Side-chain swaps at the interface between a nanobody and a muscle-type parvalbumin

The surface that the binder covers is a mixed one, built from the stretch K39 to K45 and from the last helix of the target, I100 to E109, with the K92 loop at its edge. Greasy spots (P41, I100, A108) lie among acids (E42, E101, E109) and lysines (K39, K45, K92), so a binder needs both nonpolar contact and well-placed charge. The target is parvalbumin, muscle-like, from the lizard Elgaria multicarinata webbii, a member of a well-known family of small calcium-binding proteins. Every structure and every outcome described here is computed; none is measured.

Target sequence: MAMTDLFNAADIKKAVEAFSAPGSFNHQKFFVMVGMKKKTPEELKKIYDFLDRDQSGVLEEEEIISLLRNFSPEGRILTAAETKAMMAAGDKDGDGKIGIEDFLTMMAEL

The binder is a nanobody, a single antibody domain that reaches its target mainly through three loops, CDR1 to CDR3. Residues are numbered sequentially along the chain, not by an antibody scheme.

Starting binder sequence: QVQLVESGGGLVQPGGSLRLSCAASGIAVSRRLAGWYRQAPGKQRELVARSSPRGITNYADSVKGRFTISRDNDKSTVYLQMNSLKPEDTAVYYCNIVSRKGGSRELDFSWGQGTQVTVSS

The predicted pose of the binder on its target:
């Protein structure tokens, strides 16, 4: 399952390019730009599983740092500050991880 | 076992109103991600309205200001109030409530069988 099976390739390109400058990333804007608001819960689960590269069942800083690269091979690595901002938004119980329910909630509230 | 039953669909003239109901059994509807989706012939299922576990609601642009999602926790029911209906709202409408499978990290993405809404003069 490739990310372009779930998203328009042009939308991905525009979104990744919009945040090419280090420190510019905003996950809410990024996800709106790629079309995350329109996804069904099953599609959101598929996206979550794709981002969970090691299939640990949670998204950790390692997966978040590489978020743009998971959407496009030309995507940059996020800065530590950008990574922490997204983690803080999604990590409701403070365990340093974003679970599937946290992720679904983040997407439903975009 | 979770079961969802949609009702309230029907034939209505443009400008009319309908209230869809999604009766849930086997789960509570409070603090769960709940949503209404629709599928017209030849099209993919699309989001209509969604209510987050915290009660934050979002709507498709095409229905904003006309449709309202709500829930009645005591009746285990999620609603979609549809006002100012247009022919392009014609579709089968599905509700969805996300829950966990018992004792598991796995999610249960419960859907109903749908209710037909037809807006035609």
């Amino acid at each position: 399952m490739a990310m372009t099976d779930l998203f328009n390739a042009a939308d991905i390109k525009k979104a990744v390019e919009a945040f090419s400058a280090p420190g510019s990333f905003n996950h809410q804007k990024f996800f709106v730009m790629v079309g995350m608001k329109k996804k069904t819960p099953e599609e959101l689960k598929k996206i979550y599983d794709f981002l969970d590269r090691d299939q640990s069942g949670v998204l950790e800083e390692e997966e978040i740092i590489s978020l743009l690269r998971n959407f496009s091979p030309e995507g940059r690595i996020l800065t530590a500050a950008e990574t922490k901002a997204m983690m803080a938004a999604g990590d409701k119980d403070g365990d340093g991880k974003i679970g599937i329910e946290d992720f679904l909630t983040m997407m439903a509230e975009l | 076992q979770v079961q969802l039953v949609e009702s309230g669909g029907g034939l209505v003239q443009p400008g009319g109103s309908l209230r869809l109901s999604c009766a849930a059994s086997g789960i509570a509807v409070s603090r769960r991600l709940a949503g209404w989706y629709r599928q017209a012939p030849g099209k993919q299922r699309e989001l209509v309205a969604r209510s987050s576990p915290r009660g934050i609601t979002n709507y498709a642009d095409s229905v904003k200001g006309r449709f309202t999602i709500s829930r009645d926790n005591d009746k285990s029911t999620v609603y979609l109030q549809m006002n100012s209906l247009k022919p392009e709202d014609t579709a089968v409408y599905y509700c969805n409530i996300v829950s966990r499978k018992g004792g598991s990290r796995e999610l249960d993405f419960s859907w109903g069988q749908g209710t037909q809404v037809t807006v035609s003069s």

In the starting model, CDR2 lies along the last helix. R50 hydrogen-bonds to the backbone of K39 and rests on A108, S52 hydrogen-bonds to E109, P53 touches T105, R54 forms a salt bridge with E109, I56 lies against E109, and N58 hydrogen-bonds to the backbone of A108. From CDR3, N96 and V98 meet P41, R100 pairs with E101, L107 covers I100, and F109 spans P41, E42 and K45. Two framework residues help: Y37 against T40 and P41, and W111 with a hydrogen bond to E42. Each candidate below changes the incumbent, the best design so far, which at first is this starting binder.

The first candidate carries R50->Y + N58->V + R100->Y. In the incumbent, R50 and N58 hold the backbone of K39 and A108, while R100 makes its salt bridge with E101. What happens to predicted binding with R50->Y + N58->V + R100->Y is that it goes down, by a large margin, and the incumbent stays. The model finds no dependable placement for this variant, so there are no new contacts to read. One likely factor is the loss of polar and charged groups at all three positions, though the swaps cannot be judged separately.

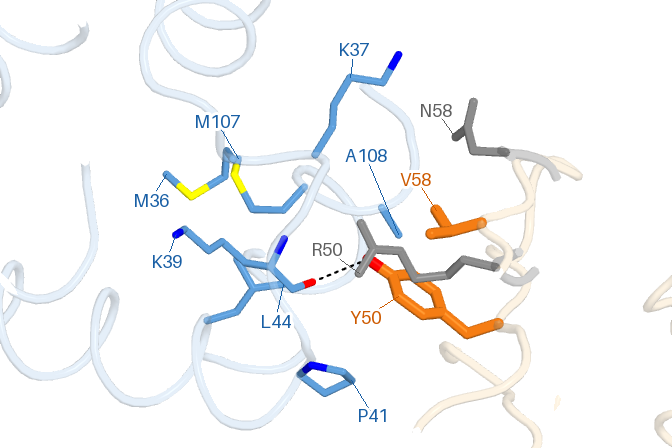
R50->Y and N58->V in the binder, near K37, K39, P41 and A108 of the target; the old side chains are gray, the new ones orange and the target's residues blue. Only one of the repeated predictions is pictured each time, with dashes for its possible hydrogen bonds; the description keeps to bonds found in a majority of the models.

The next candidate combines R50->N + R100->D + R105->Y. R50 and R100 have the roles just described, and R105, also in CDR3, only grazes S56. R50->N + R100->D + R105->Y in the binder is expected to lower affinity for the target, and the incumbent is kept. N50 now just brushes A108, Y105 gains contact with G57 and V58, and D100 sits close to E101. N58 trades the backbone of A108 for K37, and N96 leaves P41. A probable contributor is repulsion between D100 and E101, two negative charges where a salt bridge had been.

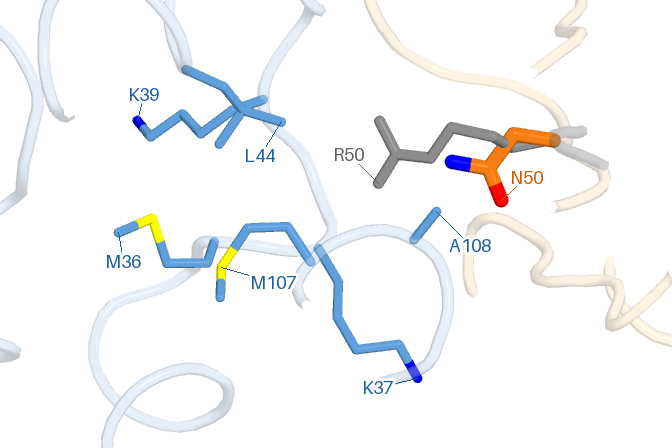
R50->N in the binder, near K37, K39, L44 and A108 of the target.

Another candidate has one swap in each loop: R31->N + T57->A + G103->S, in CDR1, CDR2 and CDR3 respectively. None of the three old residues has a lasting contact with the target. All told, the R31->N + T57->A + G103->S variant is predicted to bind the target more strongly, and it becomes the incumbent. The new residues do not touch the target either, and the one recorded change is that R100 rests less closely on E101 while keeping its salt bridge. The contacts do not explain the gain, and nothing shows which swap matters.

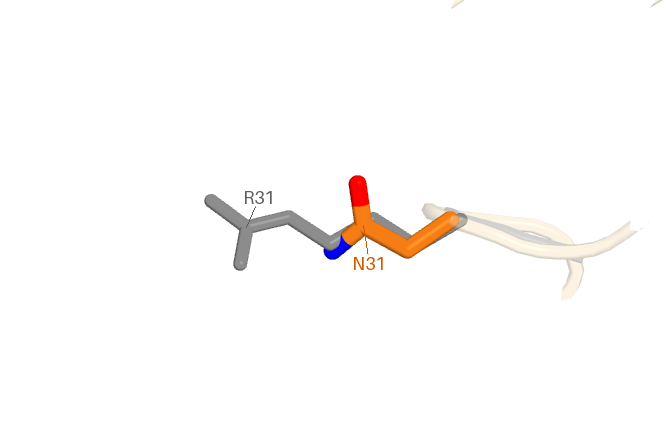
R31->N in the binder, with no target residue close enough to be drawn.

A single swap follows, A34->V in CDR1. A34 makes no lasting contact with the target. Put simply, A34->V is predicted to make this binder stick to the target more tightly, and the swap is carried forward. V34 does not reach the target any more than A34 did. Valine is larger and more nonpolar than alanine, so any benefit is presumably indirect, through the binder itself, but the contacts leave the cause open.

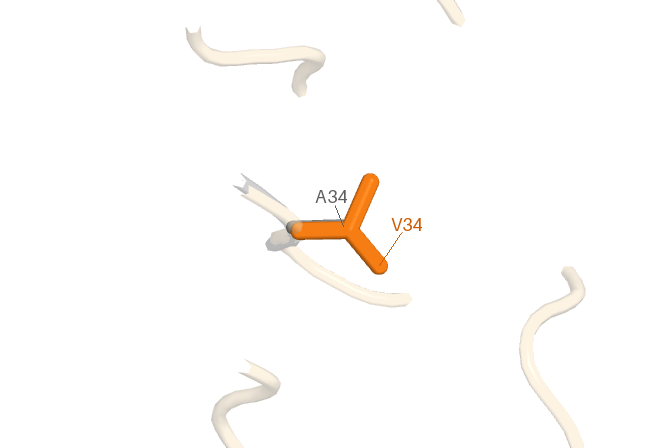
A34->V in the binder, with no target residue close enough to be drawn.

Next comes L33->E, alone, in CDR1. L33 lies against L104, a nonpolar residue on the last helix. With L33->E installed, the binder is predicted to prove an inferior binder, and the incumbent keeps L33. E33 makes only marginal contact with P41, L104, T105 and A108, even though N58 now rests on K37 and L107 reaches E101 and L104. Because this swap stands alone, the loss belongs to it: a charged carboxylate is probably a poor substitute for a greasy side chain in a largely nonpolar spot.

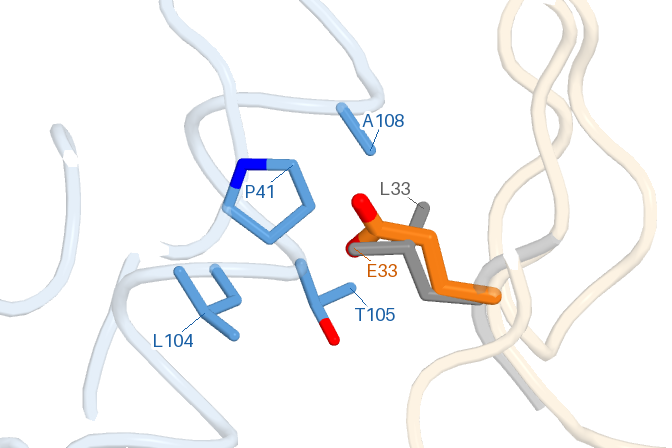
L33->E in the binder, near P41, L104, T105 and A108 of the target.

The following candidate pairs two CDR2 swaps with one in CDR3: I56->H + N58->W + R100->N. I56 lies against E109, N58 hydrogen-bonds to the backbone of A108, and R100 is paired with E101. What happens to predicted binding with I56->H + N58->W + R100->N is that it goes down sharply; the incumbent stands. No trustworthy arrangement of the complex emerges, so the new side chains have no contacts to report. Asparagine carries no charge to pair with E101, which may be part of the cost.

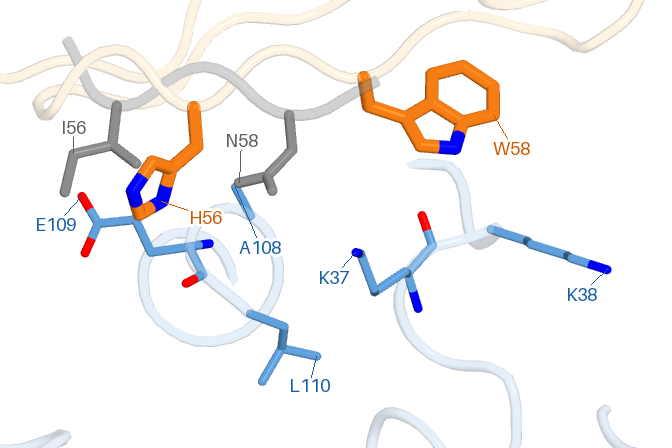
N58->W and I56->H in the binder, near K37, A108, E109 and L110 of the target.

R50->D + N96->P + R105->K is the next set. By now R50 hydrogen-bonds to the backbone of both K37 and K39 and rests on A108; N96 has slight contact with P41, and R105 touches G57, V58 and I100 lightly. R50->D + N96->P + R105->K in the binder is expected to lower affinity for the target, and by a lot, so the incumbent is unchanged. The model cannot place this variant with any confidence. Aspartate is shorter than arginine and of opposite charge, so it probably cannot take over the work of R50, but the other two swaps may share the blame.

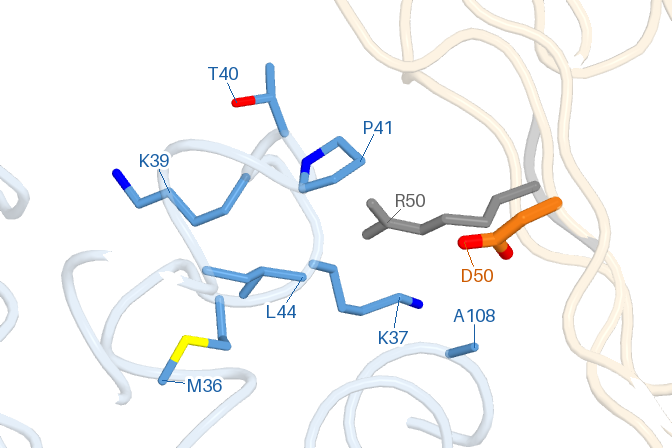
R50->D in the binder, near K37, K39, P41 and A108 of the target.

Then S52->L + R54->Q + F109->H. In CDR2, S52 hydrogen-bonds to E109 and R54 forms a salt bridge with it, despite lying near the like-charged K92; in CDR3, F109 covers P41, E42 and K45. All told, the S52->L + R54->Q + F109->H variant is predicted to bind the target far more weakly, and the incumbent remains. Again the complex has no settled geometry. Leucine cannot hydrogen-bond through its side chain and glutamine has no charge, so E109 probably loses much of its polar partnership.

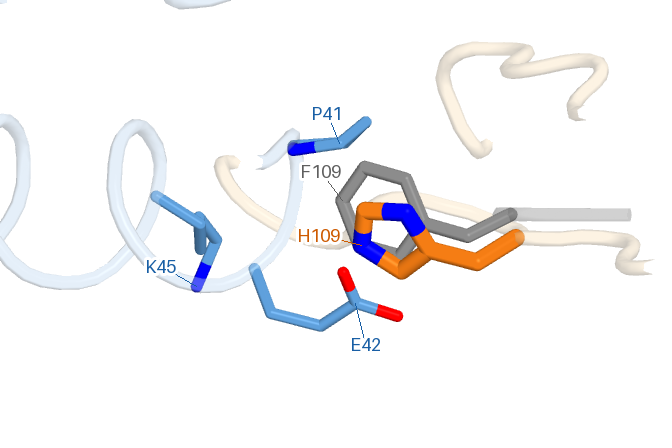
F109->H in the binder, near P41, E42 and K45 of the target.

L107->P, in CDR3, is tested by itself. L107 covers I100. Put simply, L107->P is predicted to make this binder stick to the target about as before, and since it brings no gain, the incumbent keeps L107. P107 still lies on I100 and adds K45, E106 forms a salt bridge with K45, and L33 moves from L104 to A108. Proline is also nonpolar, which probably lets it preserve the contact with I100.

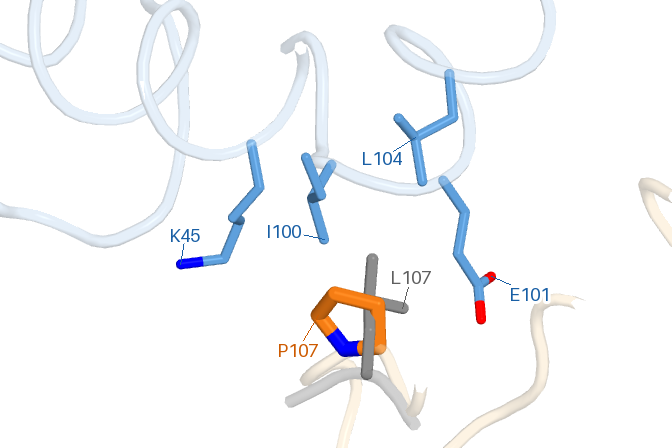
L107->P in the binder, near K45, I100, E101 and L104 of the target.

R54->G + V98->D + L107->M comes next. R54 is the salt-bridge partner of E109, V98 rests on P41, and L107 on I100. With R54->G + V98->D + L107->M installed, the binder is predicted to prove a much inferior binder, and the incumbent holds. The model offers no reliable placement. Glycine removes the charge that faced E109, and aspartate puts a charge where a nonpolar side chain had met P41; either could contribute, and the set does not separate them.

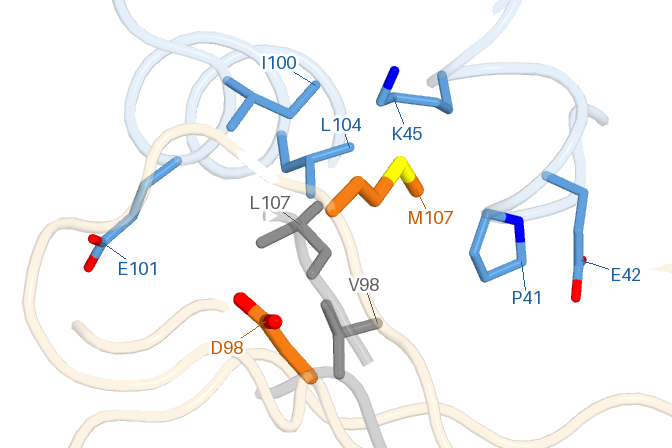
L107->M and V98->D in the binder, near P41, K45, I100 and E101 of the target.

The next candidate is R50->H + N58->W + F109->V. R50 holds the backbone of K37 and K39, N58 that of A108, and F109 spans P41, E42 and K45. What happens to predicted binding with R50->H + N58->W + F109->V is that it goes down, again by a large margin, with the incumbent retained. The position of the binder on the target is left undetermined. Valine is smaller than phenylalanine and has no aromatic ring, so it probably covers less of the surface, but the shares of the three swaps are unknown.

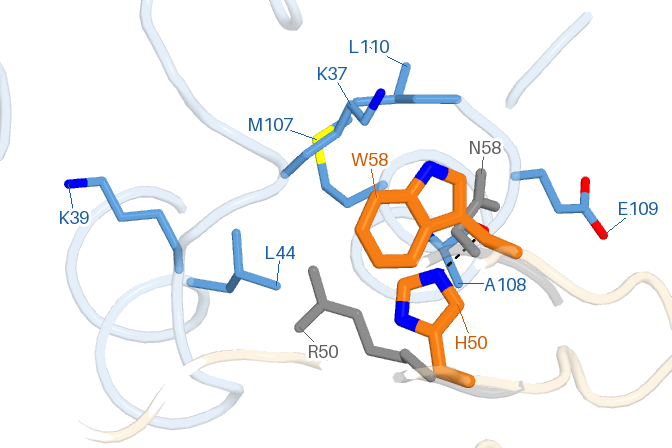
R50->H and N58->W in the binder, near K37, K39, A108 and E109 of the target.

R50->Y + I56->H + R100->N returns to three positions already seen, with R50 on the backbone of K37 and K39, I56 against E109, and R100 paired with E101. R50->Y + I56->H + R100->N in the binder is expected to lower affinity for the target greatly, and the incumbent stays. This time there is a pose to inspect, and it has shifted. Y50 keeps a hydrogen bond to the backbone of K39 and touches P41 and A108, H56 still meets E109, and N100 still rests on E101. Y37, however, moves from T40 and P41 to E42, L47 comes onto T40, and V98 loses P41. The missing salt bridge to E101 is a likely part of the cost.

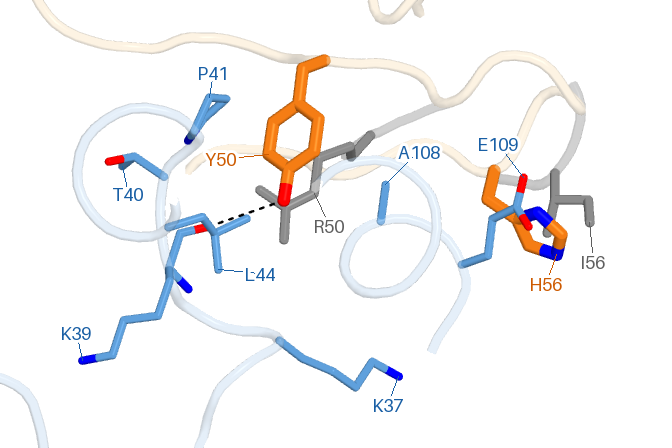
R50->Y and I56->H in the binder, near K39, P41, A108 and E109 of the target.

L33->Y + P53->V + F109->L exchanges nonpolar or aromatic residues for others of broadly similar character. L33 lies on L104, P53 on T105, and F109 on P41, E42 and K45. All told, the L33->Y + P53->V + F109->L variant is predicted to bind the target far more weakly, so the incumbent is unchanged. No dependable pose comes out, and so the contacts cannot say which swap does the harm. The loss of the aromatic ring at F109 is one candidate cause.

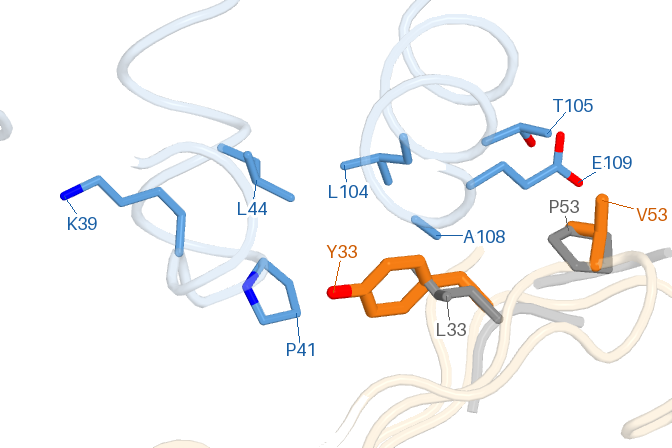
L33->Y and P53->V in the binder, near P41, L104, T105 and A108 of the target.

R32->L + N58->R + N96->H touches all three loops. R32 has no lasting contact with the target, N58 hydrogen-bonds to the backbone of A108, and N96 grazes P41. Put simply, R32->L + N58->R + N96->H is predicted to make this binder stick to the target more tightly, and all three swaps enter the incumbent. R58 hydrogen-bonds to the backbone of E109 and L110 and lies along E109; H96 rests on P41 and E42 and hydrogen-bonds to E42; L32 still touches nothing. L33 moves from L104 to P41 and A108, and Y37 leaves P41. The added polar contacts, with a positive R58 beside the acidic E109, plausibly help, though the swaps were not separated.

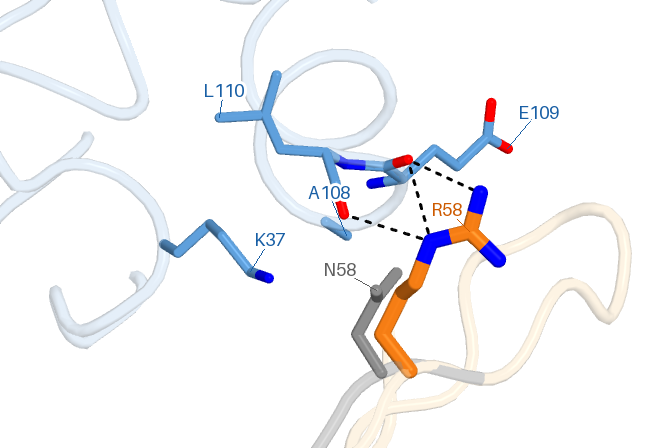
N58->R in the binder, near K37, A108, E109 and L110 of the target.

On this new incumbent, the next candidate is R58->Y + R100->Y + R105->M. R58 has the contacts just described, R100 its salt bridge with E101, and R105 no lasting contact. With R58->Y + R100->Y + R105->M installed, the binder is predicted to prove an inferior binder, and the incumbent stays. Y58 rests on K37 instead of E109, Y100 hydrogen-bonds to E101, and M105 touches nothing. R50 switches from the backbone of K39 to that of A108, L33 leaves A108, and L107 gains K45. Two positive charges near target acids are gone, a probable reason for the loss.

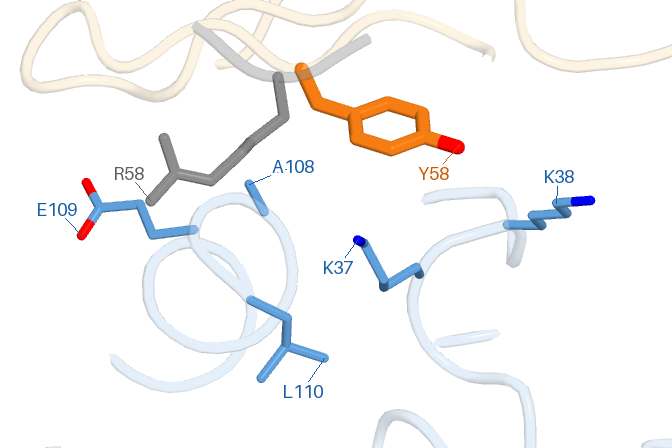
R58->Y in the binder, near K37, A108, E109 and L110 of the target.

L33->I + P53->T + H96->I follows. L33 lies on P41 and A108, P53 on T105, and H96 on P41 and E42 with a hydrogen bond to E42. What happens to predicted binding with L33->I + P53->T + H96->I is that it goes down, and the incumbent is kept. I33 goes back to L104, T53 hydrogen-bonds to T105 and touches E101, and I96 keeps only P41. Y37 gains the backbone of K39 and P41, and L47 reaches K37. Isoleucine cannot replace the hydrogen bond of H96 to E42, which may outweigh the contacts gained.

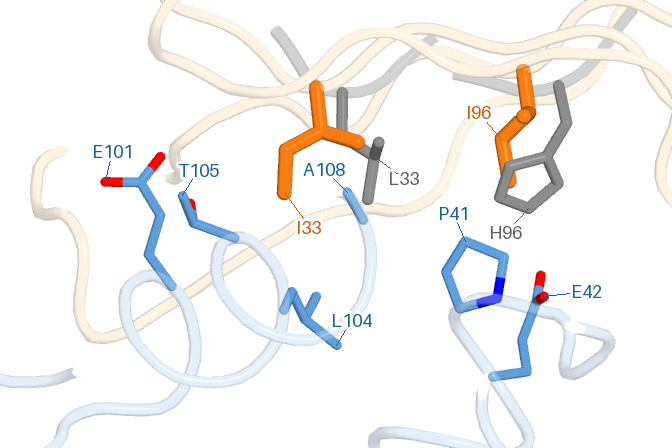
L33->I and H96->I in the binder, near P41, E42, L104 and A108 of the target.

The last candidate is R58->N + R100->H + F109->L. R58 holds the backbone of E109 and L110, R100 pairs with E101, and F109 spans P41, E42 and K45. R58->N + R100->H + F109->L in the binder is expected to lower affinity for the target by a large margin, and the incumbent stands. N58 returns to the backbone of A108, H100 hydrogen-bonds to E101, and L109 keeps P41 and E42 but loses K45. L33 also leaves P41, and H96 no longer rests on E42. The thinner contact around R58 and F109 fits the drop, without showing which swap weighs most.

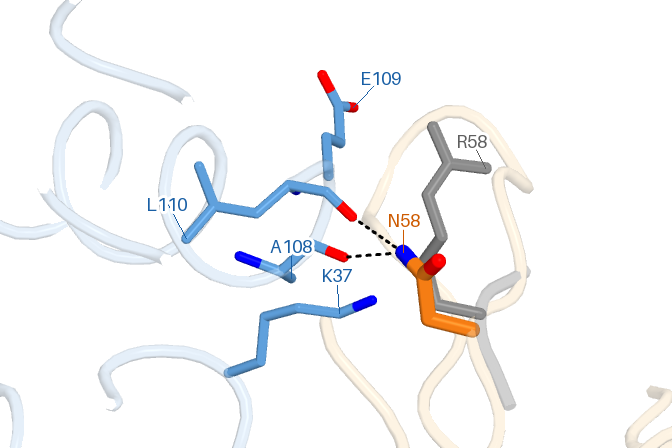
R58->N in the binder, near K37, A108, E109 and L110 of the target.

The best design overall is therefore the incumbent that took in R32->L + N58->R + N96->H, on top of R31->N + T57->A + G103->S and A34->V. It is predicted to bind far more strongly than the starting binder, with a confidently modelled interface.

Final binder sequence: QVQLVESGGGLVQPGGSLRLSCAASGIAVSNLLVGWYRQAPGKQRELVARSSPRGIARYADSVKGRFTISRDNDKSTVYLQMNSLKPEDTAVYYCHIVSRKGSSRELDFSWGQGTQVTVSS

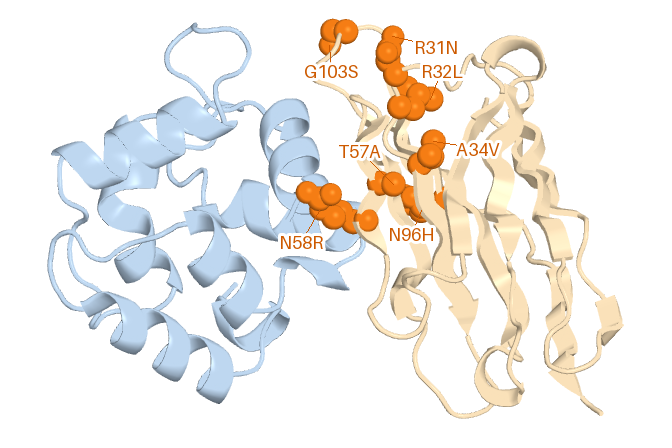
The whole final complex, with the target in pale blue, the binder in pale orange and the side chains that differ from the start as orange spheres.

What this target wants from a binder, as far as the predictions favor anything, is positive charge facing its acids and nonpolar side chains over its greasy patches. Arginine is favored at 50, where it holds the backbone of K39 and covers A108, and at 100, where it pairs with E101; every replacement tried at either position ranks lower, though always alongside other swaps. Position 58 favors a long, positive side chain that reaches the backbone of E109 and L110, and position 96 a histidine that meets both P41 and E42, again with the credit shared. S52 and R54 serve E109 and are best kept polar and positive respectively, on thinner evidence. Position 33 should stay nonpolar: glutamate alone weakens predicted binding there, and leucine is the safest choice. Position 109 favors phenylalanine, since histidine, valine and leucine all appear only in weaker candidates. Position 107 accepts proline as well as leucine. The things to avoid are negative charge at 33, and probably at 50, 98 and 100, and the loss of several anchoring residues at once. Finally, swaps that never touch the target, such as A34->V, can still improve the prediction, for reasons the contacts do not reveal.